A phenylalanine on one of the target's strands lay at the middle of the binding site, surrounded by nonpolar side chains from the binder's strand and three of its helices. The target was a DipZ thioredoxin-like C-terminal domain-containing protein from Streptomyces, and the binder was a 63-residue miniprotein.

Target sequence: MAIGGTWTAGYEHFTAGADARLAMNYQARRVRLVLAGDGPVTGTSDGKPLKTIRGSGTPTLYTLVDDDSSHRARLDIRPAPGIEGCFFTFG

Starting binder: QSVFERFLAMAERGRKNPGQPPTADVVIFPPALANPGKLDEDIRRFLKNPAKRKAVEEMLRSQ

Here is the predicted structure of the unmutated complex.
Amino acid sequence: MAIGGTWTAGYEHFTAGADARLAMNYQARRVRLVLAGDGPVTGTSDGKPLKTIRGSGTPTLYTLVDDDSSHRARLDIRPAPGIEGCFFTFG
Amino acid sequence: QSVFERFLAMAERGRKNPGQPPTADVVIFPPALANPGKLDEDIRRFLKNPAKRKAVEEMLRSQ
Repeated sequence: MAIGGTWTAGYEHFTAGADARLAMNYQARRVRLVLAGDGPVTGTSDGKPLKTIRGSGTPTLYTLVDDDSSHRARLDIRPAPGIEGCFFTFG
Repeated sequence: QSVFERFLAMAERGRKNPGQPPTADVVIFPPALANPGKLDEDIRRFLKNPAKRKAVEEMLRSQ
């Protein structure tokens, strides 16, 4: 996992600040993220644009990637400032 | 198995192979700078929040 920009670390989540970026490699068909806070999260999987997620305040499970089969790929996301990333899960 | 035990097992898989890309049935937390290696304590604290527990329960149900 690689991070860029400003982040505030906590025991339960990572809070995005200015120019927050996160990248990781994965091998799965499904990538999901529990996040809280208000605002958009944009990103790509191997450079392919993902649908923009809009956080709604409360911790909620979002699907970032949902393919028919498992692939090795690089996830790159840019959460808006104030978004709280809780955990990623893979399927 | 309890919500705690199932969630902990998935997170332990994420820690077990830190140099490898995550695969199916893995959970990855962001780094916790203040208390690395206390995963069970972090999860107990996480699950005390009702909204976070509900999100974990939904994840486990749809896994």

That phenylalanine was target F87. Beside it, the binder's strand paired through backbone hydrogen bonds with target F88 and F90, while its third and fourth helices reached the target loop bearing Y11, E12 and H13. All structures and binding effects here were computed and would need confirming by experiment.

## Variant 1: R45D

R45D yielded a binder predicted to grip the target far less firmly than the starting design. In the binder's third helix, R45 had rested against target Y11 and E12, whereas the variant could not be placed reliably on the target. Putting a negative charge beside that glutamate probably turned attraction into repulsion.

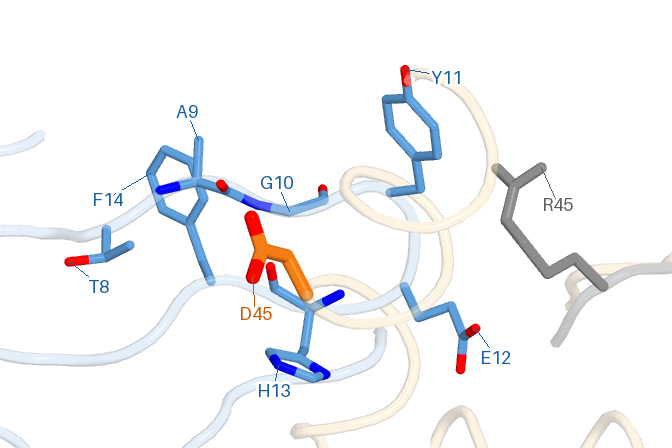
R45D laid onto the earlier pose near target Y11 and E12, with the old side chain gray, the new one orange and target residues blue. Dashes in these pictures mark polar contacts in a single prediction; only those that persist from model to model count as bonds in the text.

## Variant 2: V27R

With V27R, the complex was predicted to form far less readily. V27 had projected from the binder's strand onto target F87, and no dependable binding mode emerged after the mutation. A long, charged arginine was presumably hard to accommodate in this nonpolar space.

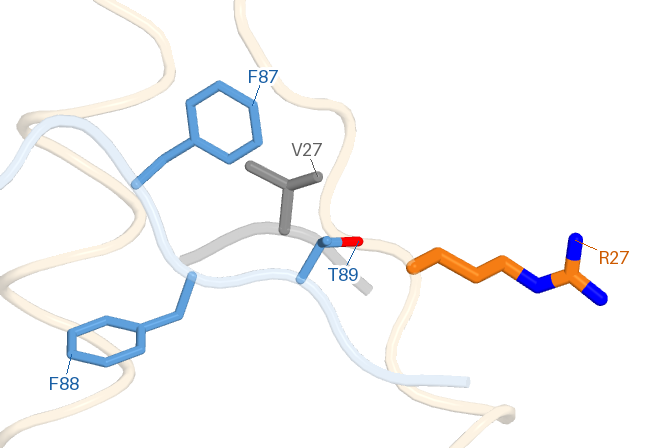
V27R laid onto the earlier pose beside target F87, F88 and T89.

## Variant 3: M10P

For M10P, predicted binding became much worse. M10, in the binder's first helix, had only grazed target T89, yet the variant had no convincing position on the target. Proline lacks the amide hydrogen that helical bonding requires, so the damage probably lay in the binder's own fold.

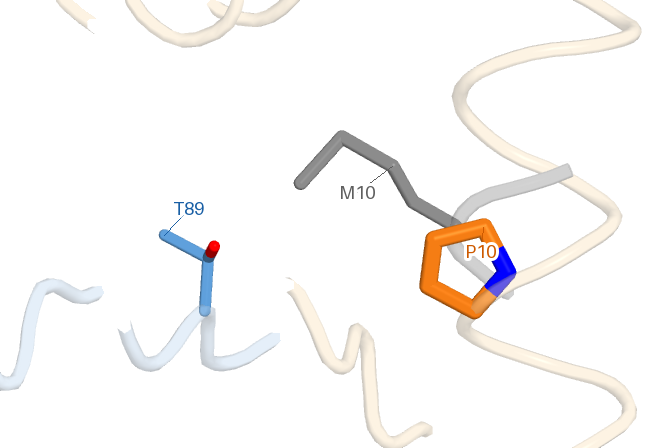
M10P near target T89.

## Variant 4: D25L

D25L gave a binder expected to hold the target less firmly than the running best. In the binder's strand, D25 had made a backbone hydrogen bond with target F90. Leucine instead lay against target F87 and T89, and the backbone bonds from binder P22 to target Q27 and binder V26 to target F90 disappeared. The new nonpolar contacts apparently did not repay the disturbed pairing.

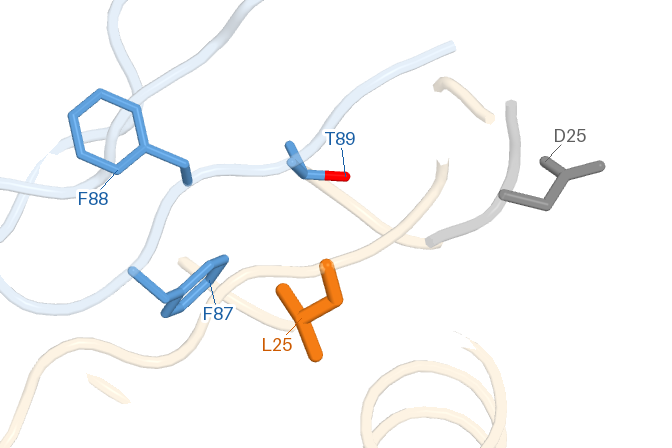
D25L beside target F87, F88 and T89, with the old binder laid onto the new pose.

## Variant 5: P22L

After P22L, the modelled complex formed about as readily as before, and the mutation was not kept. In this binder loop, leucine preserved proline's contacts with target Y26, Q27 and F90, reached M24 and added a backbone hydrogen bond with N25. However, binder P21 left target N25 and binder I28 left target F90, so gains and losses may have cancelled.

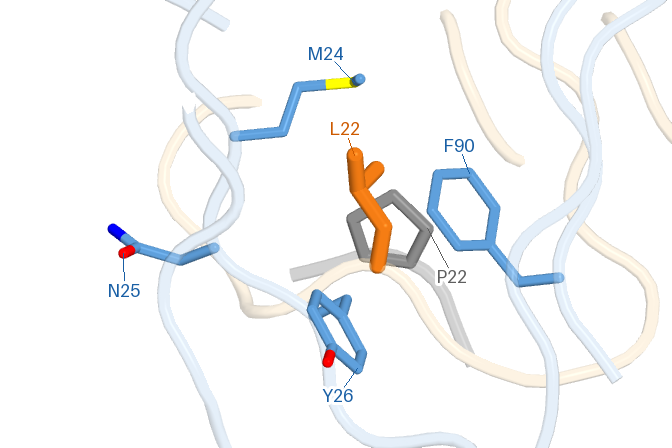
P22L among target M24, N25, Y26 and F90.

## Variant 6: V27F

In the case of V27F, computed binding fell sharply. Where valine had touched target F87, phenylalanine met target M1 and M24 and took over the backbone bond to F88 from binder I28. Binder V26 also lost its backbone bond with target F90, suggesting that the strand had slipped out of register. Together with V27R, this implied little room for a large side chain, charged or not.

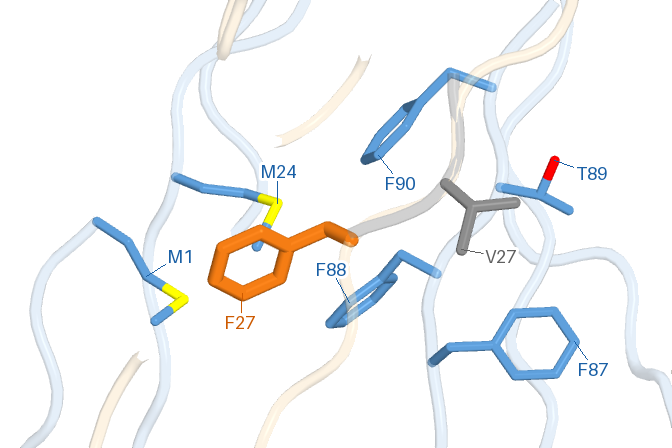
V27F with target M1, M24 and F87 through F90.

## Variant 7: I28R

I28R produced a binder with a far weaker predicted grip than the running best. This residue of the binder's strand had bonded to the backbone of target F88 and laid its side chain against F90. With arginine, no trustworthy complex was found. The strand may have needed a nonpolar, β-branched residue next to these aromatic rings.

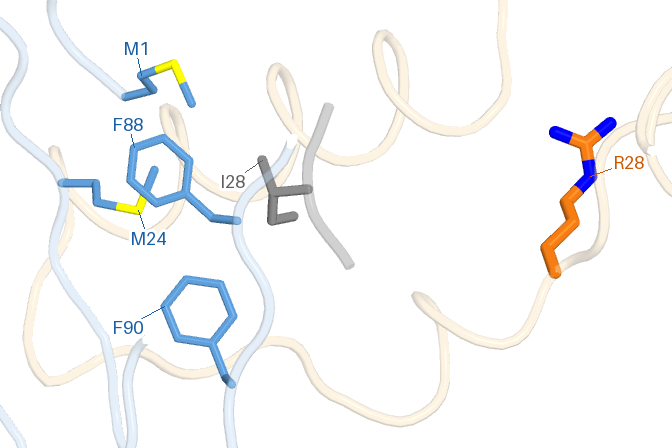
I28R laid onto the earlier pose near target M1, M24, F88 and F90.

## Variant 8: K52E

Upon K52E, the complex was expected to form much less readily. From the binder's fourth helix, K52 had made a salt bridge with target E12, hydrogen-bonded to H13 and leaned on P59. The variant's placement was uncertain, but glutamate could not have kept the salt bridge and probably repelled E12.

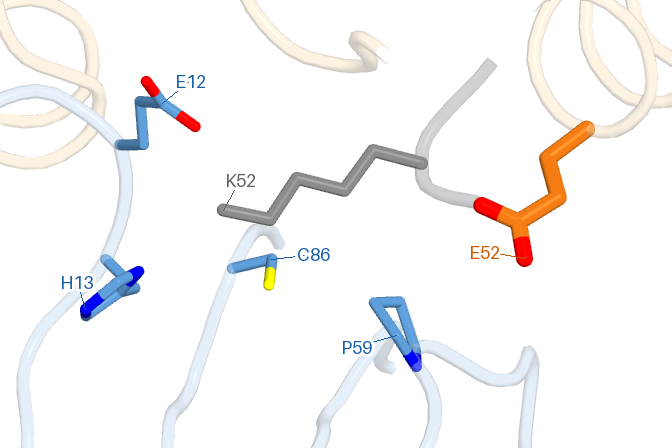
K52E laid onto the earlier pose near target E12, H13 and P59.

## Variant 9: D42N

With D42N, predicted binding improved, and this variant became the running best. D42, in the binder's third helix, had made no lasting contact with the target, and asparagine only brushed target Y11. Elsewhere, binder P31 gained contact with target G10, and binder L33 with target M1. So light a touch at the mutated position hardly explained the gain, although removing a negative charge in the region of target E12 may have helped.

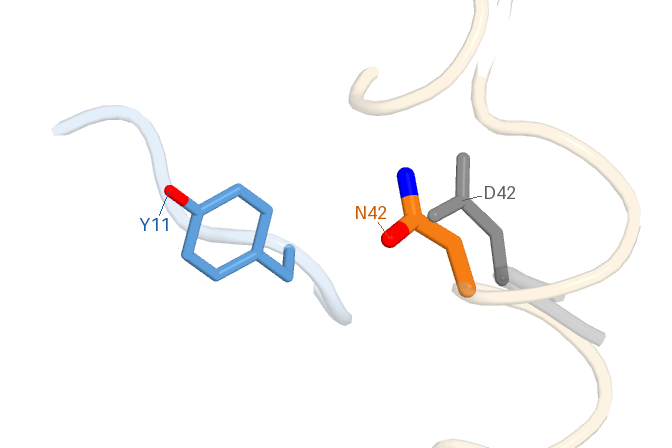
D42N near target Y11.

## Variant 10: T23I

Adding T23I to the D42N design yielded a binder predicted to grip far less firmly. In the loop before the binder's strand, threonine had lightly touched target Q27 and F90, and isoleucine only skimmed F90. Binder L33 parted from target M1, and binder Q63 lost its hydrogen bond to the backbone of target F90. These modest changes left the size of the loss unexplained.

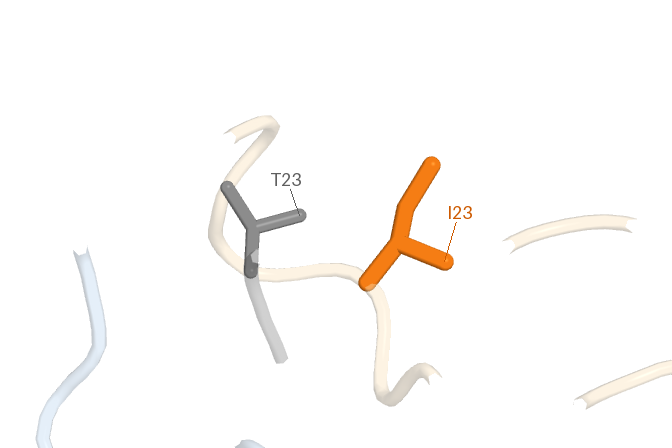
T23I, with the old binder laid onto the new pose and no target residue close enough to be drawn.

## Variant 11: M59Q

Following M59Q, the complex was computed to form far less readily. M59, in the binder's fourth helix, had nestled against target L61, F87 and T89 while its backbone hydrogen-bonded to R32. Glutamine left the binding geometry unresolved. It is similar in length to methionine, so its polar amide was the likely liability in this largely nonpolar patch.

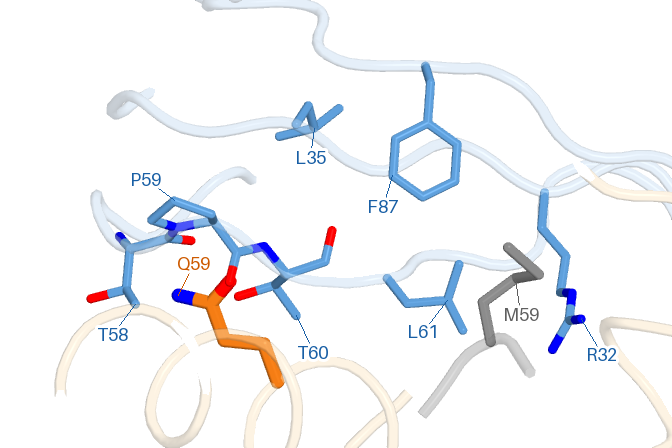
M59Q laid onto the earlier pose near target R32, L61 and F87.

## Variant 12: D25G

For D25G, modelled binding became far worse. Glycine kept the backbone bond with target F90 and added one to T89, but binder V26 lost its bond with F90, and binder A24 and V27 drew away from target G91 and F87, respectively. The losses at A24 and V26 had also accompanied D25L, suggesting that aspartate maintained a strand shape that neither leucine nor flexible glycine preserved.

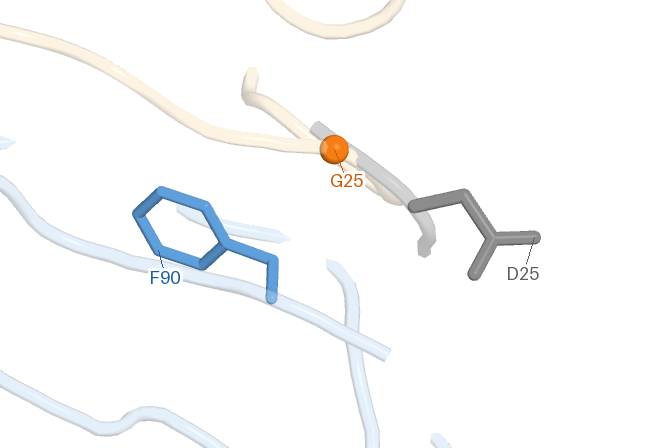
D25G beside target F90.

## Variant 13: P30L

P30L gave a binder predicted to grip more firmly than the running best, and it was carried forward with D42N. At the start of the binder's second helix, proline had been resting on target F14 alone. Leucine touched target F14, L22, G85, C86 and F88, and its backbone hydrogen-bonded with that of C86. Binder L33 also reached target F14, although binder I28 and P31 let go of target F90 and G10, respectively. The benefit probably came from filling a hydrophobic pocket and supplying the backbone amide hydrogen that proline lacks.

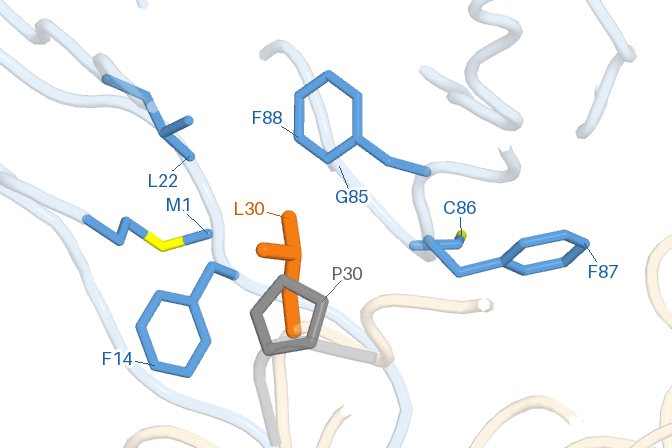
P30L among target F14, L22, G85, C86 and F88.

## Variant 14: E58A

With E58A, the complex was predicted to form about as readily, so the running best was unchanged. E58, in the binder's fourth helix, had lain against target L61, which alanine scarcely reached, while binder I28 regained target F90. The glutamate's contact seemed to contribute little.

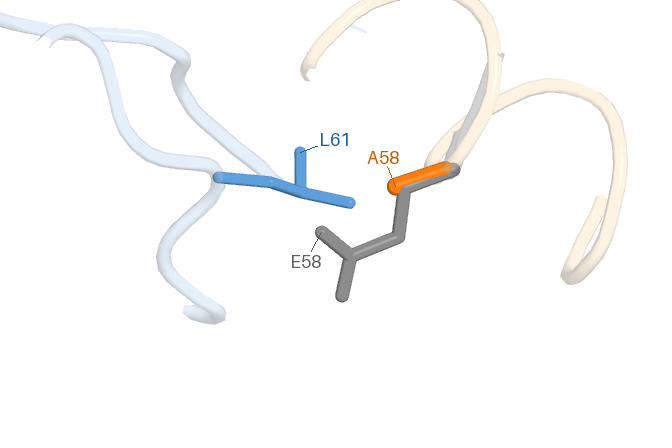
E58A beside target L61.

## Variant 15: F46T

As for F46T, computed binding stayed roughly where it was, and the mutation was not retained. From the binder's third helix, F46 had pressed against target E12, C86 and F87, whereas threonine made only glancing contact with Y11, E12 and C86. The ring appeared dispensable, which its contacts would not have suggested.

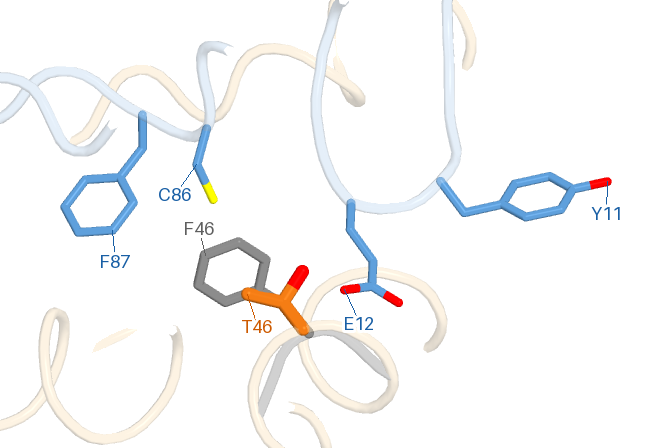
F46T near target Y11, E12, C86 and F87.

## Variant 16: L30Y

L30Y yielded a binder expected to hold the target far less firmly than the running best. Tyrosine touched the same target residues as leucine and kept the backbone bond with C86, and only the contact of binder N42 with target Y11 was lost. The contacts therefore did not account for the drop. A rigid ring with a polar hydroxyl may have fitted the pocket poorly.

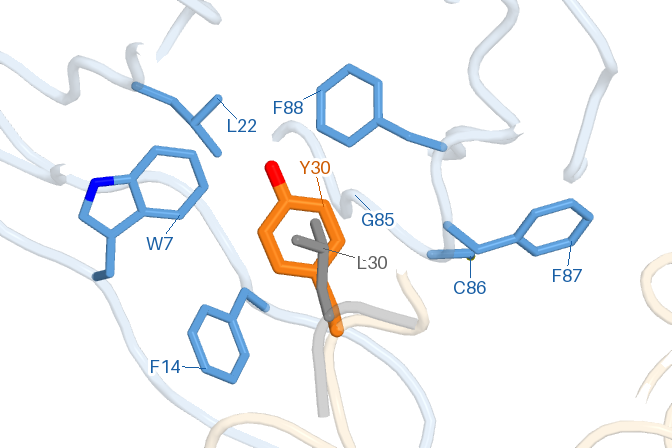
L30Y among target W7, F14, L22, C86 and F88.

## Variant 17: A24L

Upon A24L, the modelled complex formed about as readily, and alanine was retained. Both residues, in the loop just before the binder's strand, lay against target G91. Although binder I28 regained target F90, the larger side chain found no new partner, which probably explained its lack of effect.

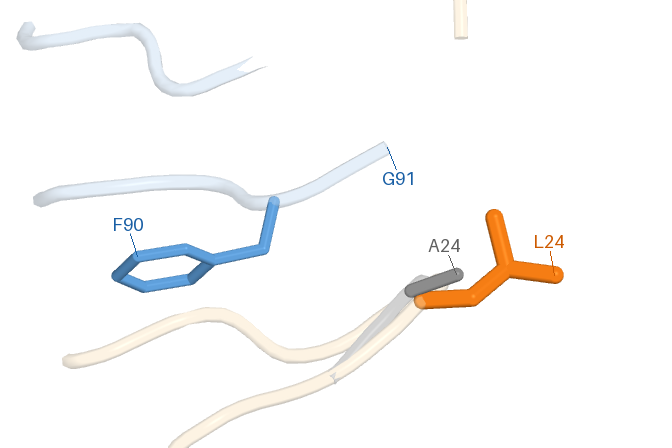
A24L beside target F90 and G91.

## The resulting design

The best design overall carried D42N/P30L and was predicted to bind far better than the starting design, with a confidently modelled interface.

Final binder: QSVFERFLAMAERGRKNPGQPPTADVVIFLPALANPGKLDENIRRFLKNPAKRKAVEEMLRSQ

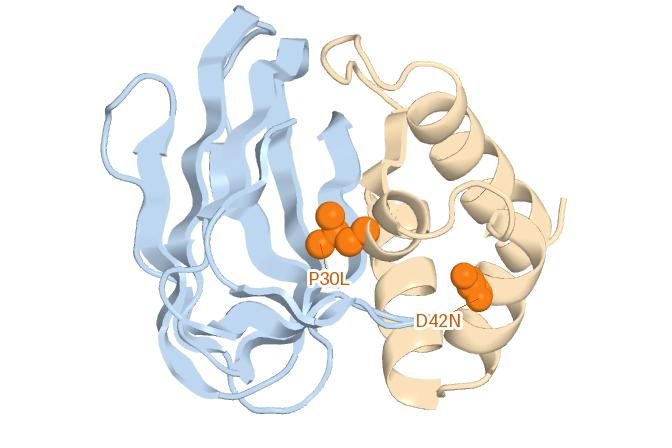
The whole final complex, with the target pale blue, the binder pale orange and the side chains changed by D42N/P30L as orange spheres.

The predictions favored a binder whose strand paired with the backbone of target F88 and F90, with aspartate at binder position 25, compact valine at 27 and nonpolar isoleucine at 28. They favored leucine at binder position 30, bonded to the backbone of target C86 and seated among F14, L22 and F88, and methionine at 59 against target L61 and F87. Around target Y11 and E12, the preferred binder residues were positively charged R45 and K52 and neutral N42.

Binder positions 22, 24, 46 and 58 tolerated the substitutions tried without predicted gain. The predictions argued against acidic residues facing target E12, bulky side chains at binder position 27, arginine at 28, tyrosine at 30, glutamine at 59, isoleucine at 23, leucine or glycine at 25, and proline within the first helix.